Designing a minibinder for ribose-5-phosphate isomerase B

The target is bacterial ribose-5-phosphate isomerase B.

Target sequence: MKIIMGADPAGFELKNAIKADLLKKGYDITDIDPEAPVLFQEAAVAVAQGVQSREYDRGIAICGTGMGVSIICNKHRGVYAALCESLYQARRAKAVNNTNVLCMGGFIIGNEMGIEMANAWLEAEHMSGLTPEMARIVEKEYDQLVEFEKTVYPNEEGQQ

Starting binder: MAEWQKQGFKSRKEFGNVLQKYILQFRPLYFARQRGEISQEELERRERAIAKAMAEELERYKNR

Backbone model:
Amino acid sequence: MKIIMGADPAGFELKNAIKADLLKKGYDITDIDPEAPVLFQEAAVAVAQGVQSREYDRGIAICGTGMGVSIICNKHRGVYAALCESLYQARRAKAVNNTNVLCMGGFIIGNEMGIEMANAWLEAEHMSGLTPEMARIVEKEYDQLVEFEKTVYPNEEGQQ
Amino acid sequence: MAEWQKQGFKSRKEFGNVLQKYILQFRPLYFARQRGEISQEELERRERAIAKAMAEELERYKNR
């Protein structure tokens, strides 16, 4: 699993705390700038494009509230970003909604909670921990989401 | 023109490091406010002080 991470000045400390924990656990981490924060727009675009192109399997983007990075990430086709503020959301964001980007706020989430959230989200797979019936439901809902997304973005004329 | 260029910085990294110096000071204040360790008035006073210091440093880069 290849992971891309990025943060603005408000998220930089939380990003570094999560990165340090994940590296100790042997995760393959690419940090868009390990030495200095970028602007939140730059962090979100780099993370979203990295996941959209399938160069990376998952992304983590962090700003002050997490809202700015989640908004920008979700404007990219095939990128499904989860803004999480709890461990429960982080566990279910992958399992239920098959999100491929985790977003957090450095002004909201402390380092310990952010590390727990990132680990819970990365340890989860789509449909993991669900009954066979619920797994079929969430799989179908994801397929419907992907098909819905095609109706939102402009396509070349006459190709629909 | 990139924002760091408009602000008179020589690189994106230089700009990011200046912003980080000030913006990271808010994080412990917001956590302290959430815990009730400082008043809302004290938080606002410190926010204004940090914002003023940041604006003054940014202005120095813009004018060099």

Every structure and outcome here is a computer prediction, not a measurement.

Would swapping the starting binder for the p.Leu19Trp mutant improve predicted binding? Result: No, it is a lateral move. The mutation puts a bulky aromatic ring in the binder's second helix. The binder cannot be placed reliably on the target with either residue, and leucine stays.

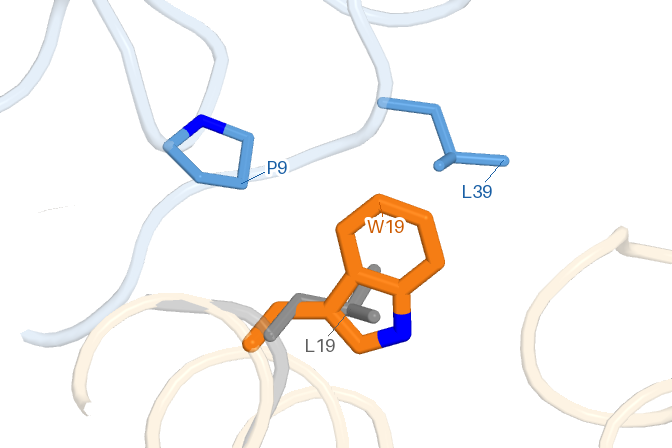
Binder mutation p.Leu19Trp near target Pro9 and Leu39, with the old side chain gray, the new one orange and target residues blue. Each close-up shows one of several predicted models, with close polar atoms joined by dashes; the text goes by what most predictions agree on, which may be fewer bonds.

In which direction does predicted binding move with p.Leu19Ile? Result: Downward. Isoleucine branches close to the backbone and generally suits a helix less well than leucine, but with neither design dependably docked, the cause is unclear. The mutation is dropped.

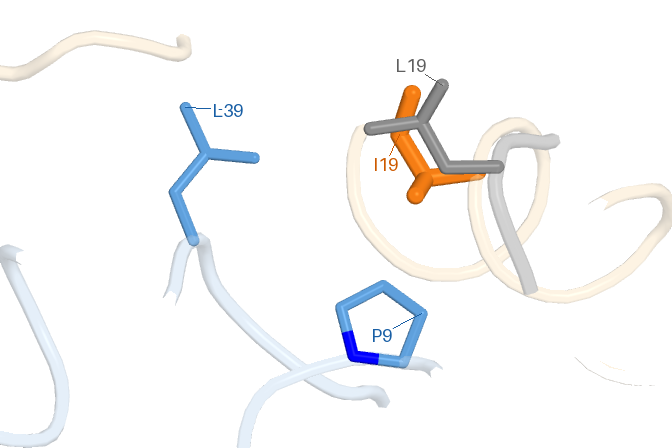
Binder mutation p.Leu19Ile near target Pro9 and Leu39.

With p.Glu3Asp, is the binder predicted to become less sticky toward the target? Result: No, it is about equally sticky. This shortens an acidic side chain in the first helix while keeping its charge. The binding position remains uncertain, and Glu3 stays.

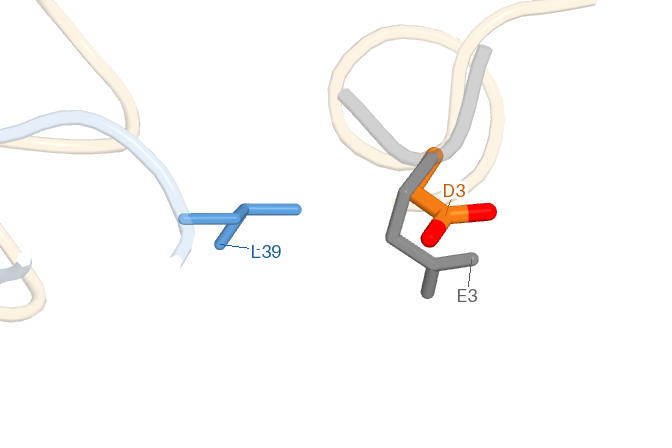
Binder mutation p.Glu3Asp near target Leu39.

Is p.Gln5Glu expected to increase affinity? Result: No, essentially no change is expected. The new negative charge in the first helix finds no lasting partner on the target, which may be why it matters so little. Gln5 stays.

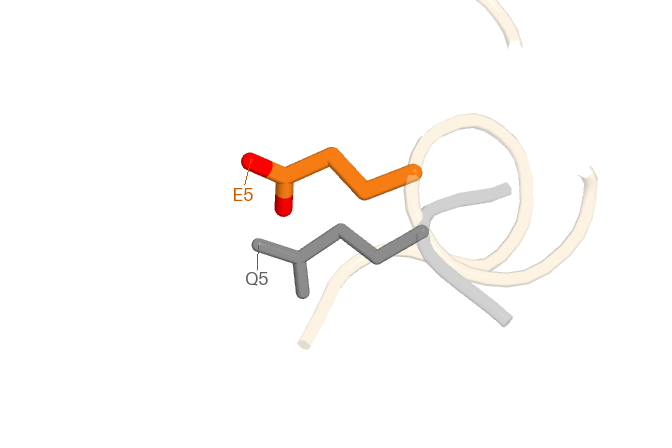
Binder mutation p.Gln5Glu, with no target residue close enough to draw.

Would the p.Lys13Gln mutant improve on the best design so far? Result: No, predicted binding is much the same. The second helix loses a positive charge, but there is no trustworthy arrangement of the complex to compare before and after. Lys13 stays.

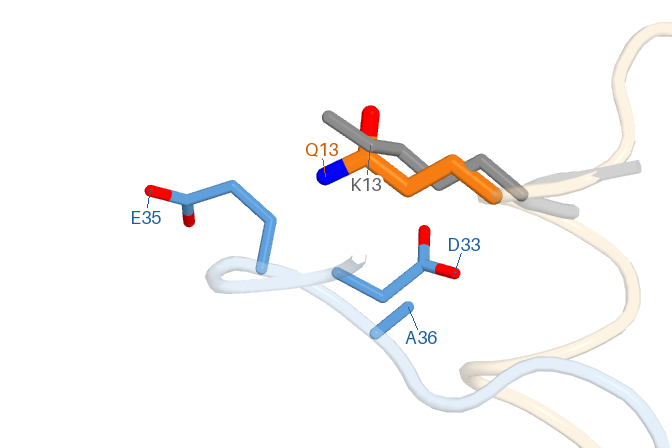
Binder mutation p.Lys13Gln near target Asp33, Glu35 and Ala36.

Which way does modelled binding move with p.Arg27Glu? Result: Downward. The mutation turns a positive charge in the second helix negative. Neither design docks convincingly, so no particular contact explains the decline. Arg27 stays.

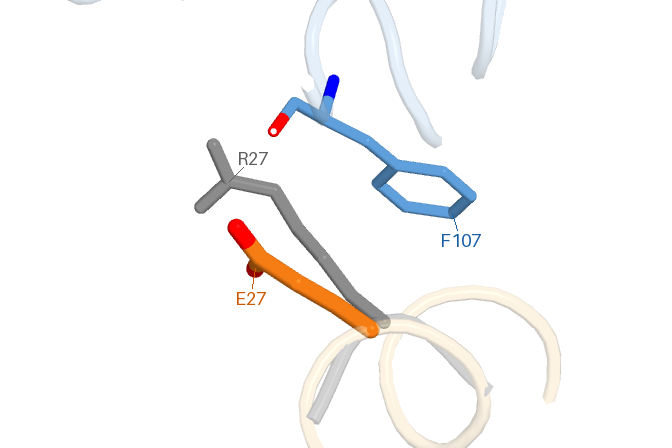
Binder mutation p.Arg27Glu near target Phe107, with the old binder laid onto the new pose.

Does p.Arg12Phe make the binder less sticky in the prediction? Result: Yes, less sticky. A flexible, charged side chain in the second helix becomes a hydrophobic ring. Both placements are too uncertain to show why this hurts, and Arg12 stays.

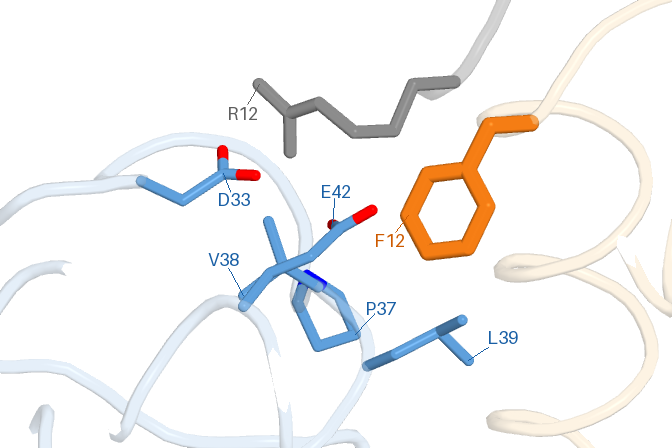
Binder mutation p.Arg12Phe near target Asp33, Pro37, Val38, Leu39 and Glu42.

Is p.Leu24Arg expected to raise affinity? Result: Yes, a large increase is expected. With leucine at this second-helix position, the binder has no well-defined place on the target. With arginine it does, and Arg24 forms a salt bridge with Glu13 in a target helix. Leucine cannot pair with that negative charge, so the arginine plausibly helps settle the binder into one orientation. This mutant becomes the best design so far.

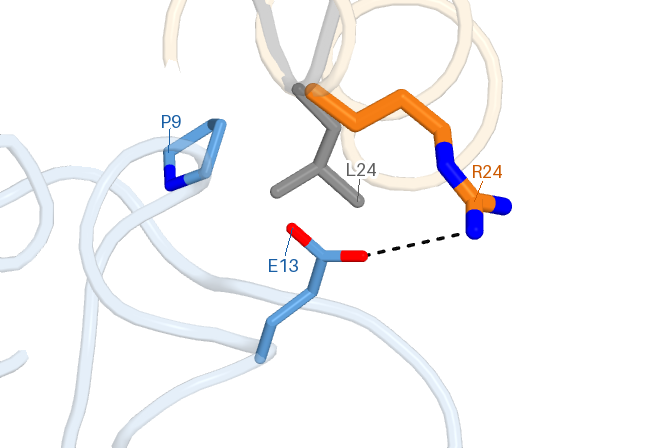
Binder mutation p.Leu24Arg near target Pro9 and Glu13.

Would adding p.Phe26Glu and p.Arg27His improve predicted binding? Result: No, it is a major setback. In the best design so far, binder Phe26 rests against target Phe107. Binder Arg27 lies against target Gly106 and Phe107 and hydrogen-bonds to Asn111 and the backbone of Gly106 and Ile109. The mutant no longer docks reliably. Glutamate is a poor substitute for a hydrophobic ring, and histidine lacks arginine's reach, so either could be responsible. Both are dropped.

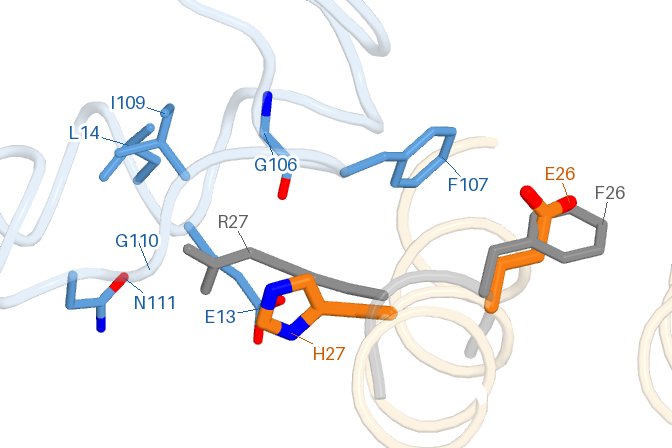
Binder mutations p.Phe26Glu and p.Arg27His near target Gly106, Phe107, Ile109 and Asn111, with the mutant laid onto the earlier design's pose.

Where does predicted binding go with p.Gln20Ser? Result: Downward. Gln20, in the binder's second helix, lies across target Pro9, Phe12 and Pro37, whereas serine reaches only Pro37. It is probably too small to cover this hydrophobic patch. Elsewhere, binder Glu3 and Arg12 lose their packing with target Leu39 and Val38, and binder Lys13 trades its salt bridge to target Asp33 for contact with Glu35. Binder Arg27 gains a salt bridge to target Glu13, apparently without making up the loss. Gln20 stays.

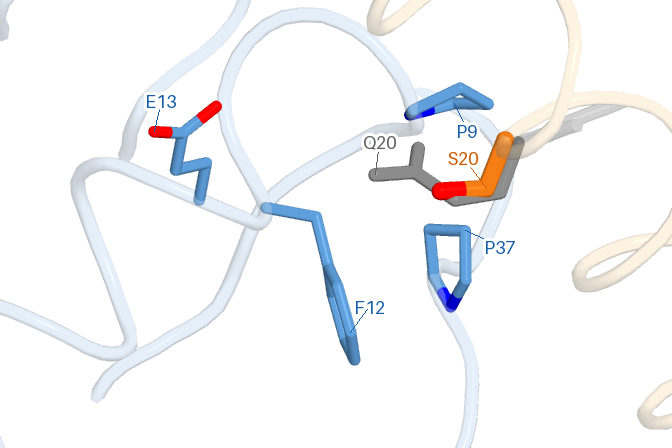
Binder mutation p.Gln20Ser near target Pro9, Phe12, Glu13 and Pro37.

With p.Gln20Ile and p.Ile23Met together, is the binder predicted to be less sticky? Result: No, about equally sticky. Binder Ile20 keeps target Phe12 and Pro37 but misses Pro9. One helical turn along, Met23 touches the same target residues as Ile23: Pro9, Ala10 and Phe107. The salt bridge to target Glu13 passes from binder Arg24 to Arg27, and binder Lys13 loses its hold on target Asp33 and Ala36. Gains and losses may cancel, and neither mutation is kept.

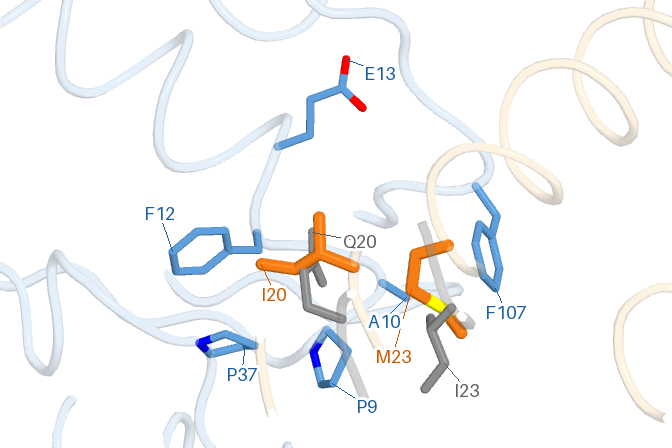
Binder mutations p.Gln20Ile and p.Ile23Met near target Pro9, Ala10, Phe12, Pro37 and Phe107.

Are p.Phe26Tyr and p.Arg27Met expected to increase affinity? Result: No, a large decrease is expected. The binder loses its well-defined placement, which includes Phe26 against target Phe107 and Arg27 bonded to the surrounding residues. Tyrosine keeps the aromatic ring, while methionine cannot donate arginine's hydrogen bonds. That suggests the loss of Arg27 matters most, although the paired mutations cannot prove it. Both are dropped.

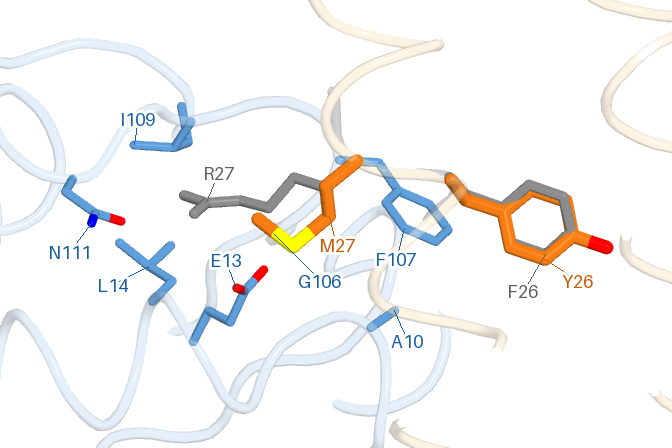
Binder mutations p.Phe26Tyr and p.Arg27Met near target Gly106, Phe107, Ile109 and Asn111, with the mutant laid onto the earlier design's pose.

Would the p.Asn17Ala mutant be a better choice than the best design so far? Result: No, it is a predicted setback. Asn17, in the second helix, only grazes target loop residues Glu35, Ala36 and Pro37, and alanine makes no lasting contact. Binder Lys13 also lets go of target Asp33 and Ala36, and binder Gln20 leaves target Pro9. A longer side chain here may help seat its neighbors. Asn17 stays.

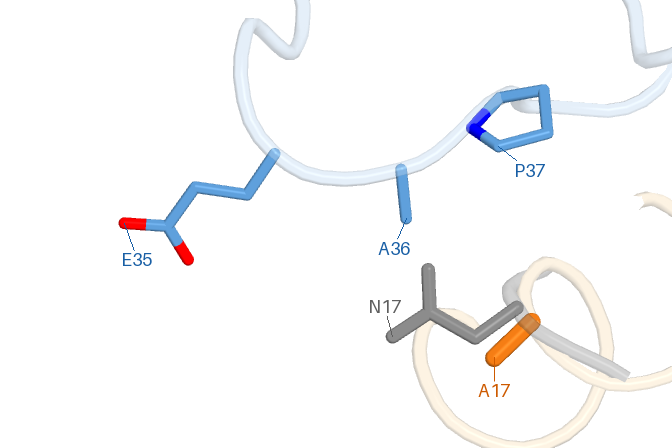
Binder mutation p.Asn17Ala near target Glu35, Ala36 and Pro37.

In which direction does predicted binding move with p.Asn17Leu and p.Gln34Asn? Result: Upward. Binder Leu17 sits against target Ala36, turning a glancing touch into hydrophobic packing. Farther along the helix, the shorter Asn34 gives up the hydrogen bond that Gln34 makes to the backbone of target Phe107, and binder Phe31 loses contact with target Ile109. The leucine looks like the more probable source of the gain, but neither mutation is tested alone. Both enter the best design so far.

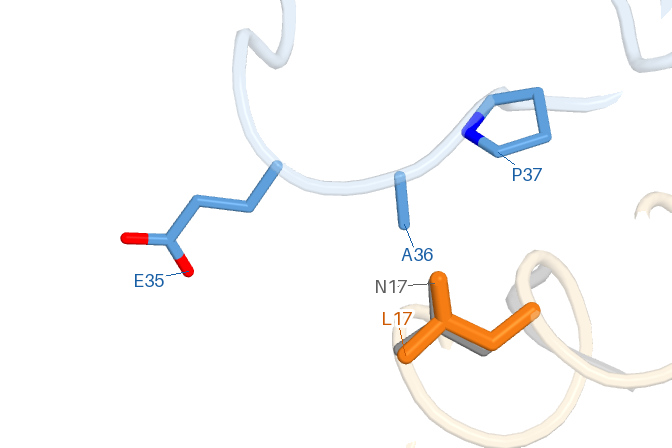
Binder mutation p.Asn17Leu near target Glu35, Ala36 and Pro37.

Does p.Gln20Leu leave the binder less sticky in the prediction? Result: No, it becomes stickier. Binder Leu20 covers target Pro9, Phe12 and Pro37 just as glutamine does, but without a polar amide against their hydrophobic rings. Binder Arg24 also now packs against its salt-bridge partner, target Glu13. Shape probably matters along with hydrophobicity, since serine and isoleucine, tried in an earlier design, both miss Pro9. The mutation is kept.

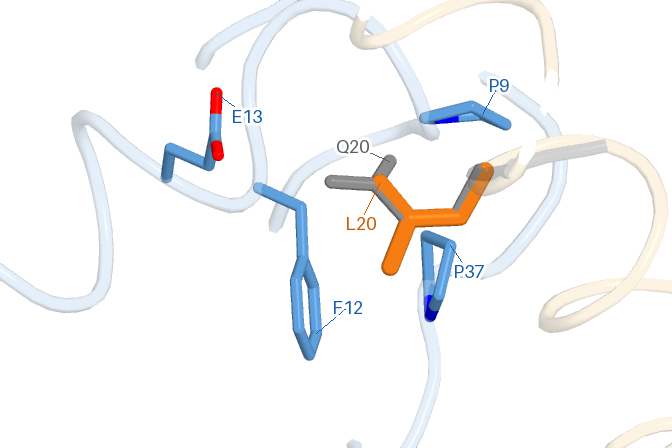
Binder mutation p.Gln20Leu near target Pro9, Phe12, Glu13 and Pro37.

Is p.Phe31Tyr expected to increase affinity? Result: No, a decrease is expected. Phe31, in the binder's second helix, nestles against target loop residues Phe107, Ile108 and Gly110. Tyrosine merely brushes target Gly106, Ile109 and Gly110. Its added hydroxyl may be hard to accommodate, displacing the ring from a hydrophobic seat. Phe31 stays.

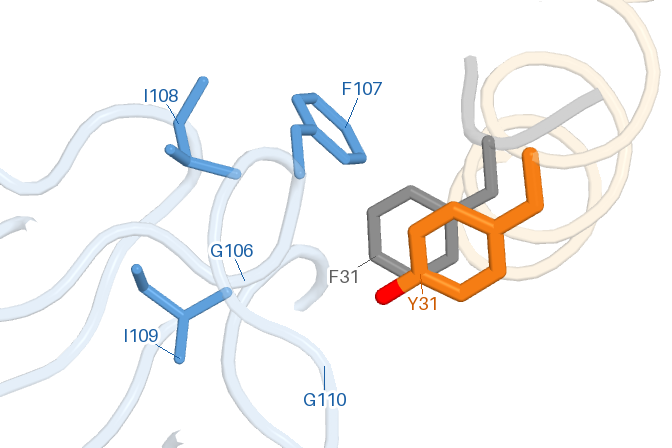
Binder mutation p.Phe31Tyr near target Gly106, Phe107, Ile108, Ile109 and Gly110.

The best design overall carries p.Asn17Leu, p.Gln20Leu, p.Leu24Arg and p.Gln34Asn. It is predicted to bind far better than the starting binder, with a confidently modelled interface.

Final binder: MAEWQKQGFKSRKEFGLVLLKYIRQFRPLYFARNRGEISQEELERRERAIAKAMAEELERYKNR

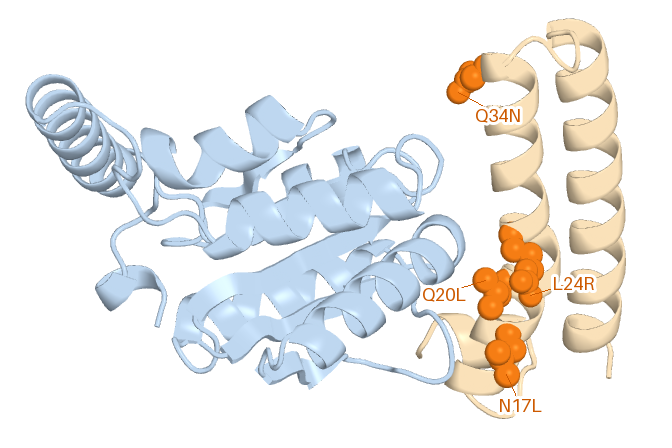
The whole final complex, with the target pale blue, the binder pale orange and the side chains that differ from the start shown as orange spheres.

For this target, the predictions favor a helix that combines hydrophobic packing with well-placed positive charges. Binder position 24 favors arginine, paired with target Glu13, the mutation behind the largest predicted gain. Position 27 appears to need arginine too, for hydrogen bonds to target Asn111 and the backbone of Gly106 and Ile109. Binder Arg12 and Lys13 form salt bridges with target Asp33, while binder Glu3 touches target Leu39.

Among the hydrophobic contacts, the predictions favor leucine at binder position 20, over target Pro9, Phe12 and Pro37, and probably at position 17, against target Ala36. Binder Leu19 and Ile23 also cover target Pro9. Binder Ile23, Phe26, Tyr30 and Phe31 gather around target Phe107, with phenylalanine preferred to tyrosine at position 31.

The predictions argue against small side chains at binder positions 17 and 20 and against replacing Phe26 and Arg27 together. They also disfavor phenylalanine at 12, isoleucine at 19 and glutamate at 27, though those comparisons come from designs whose placement on the target is uncertain.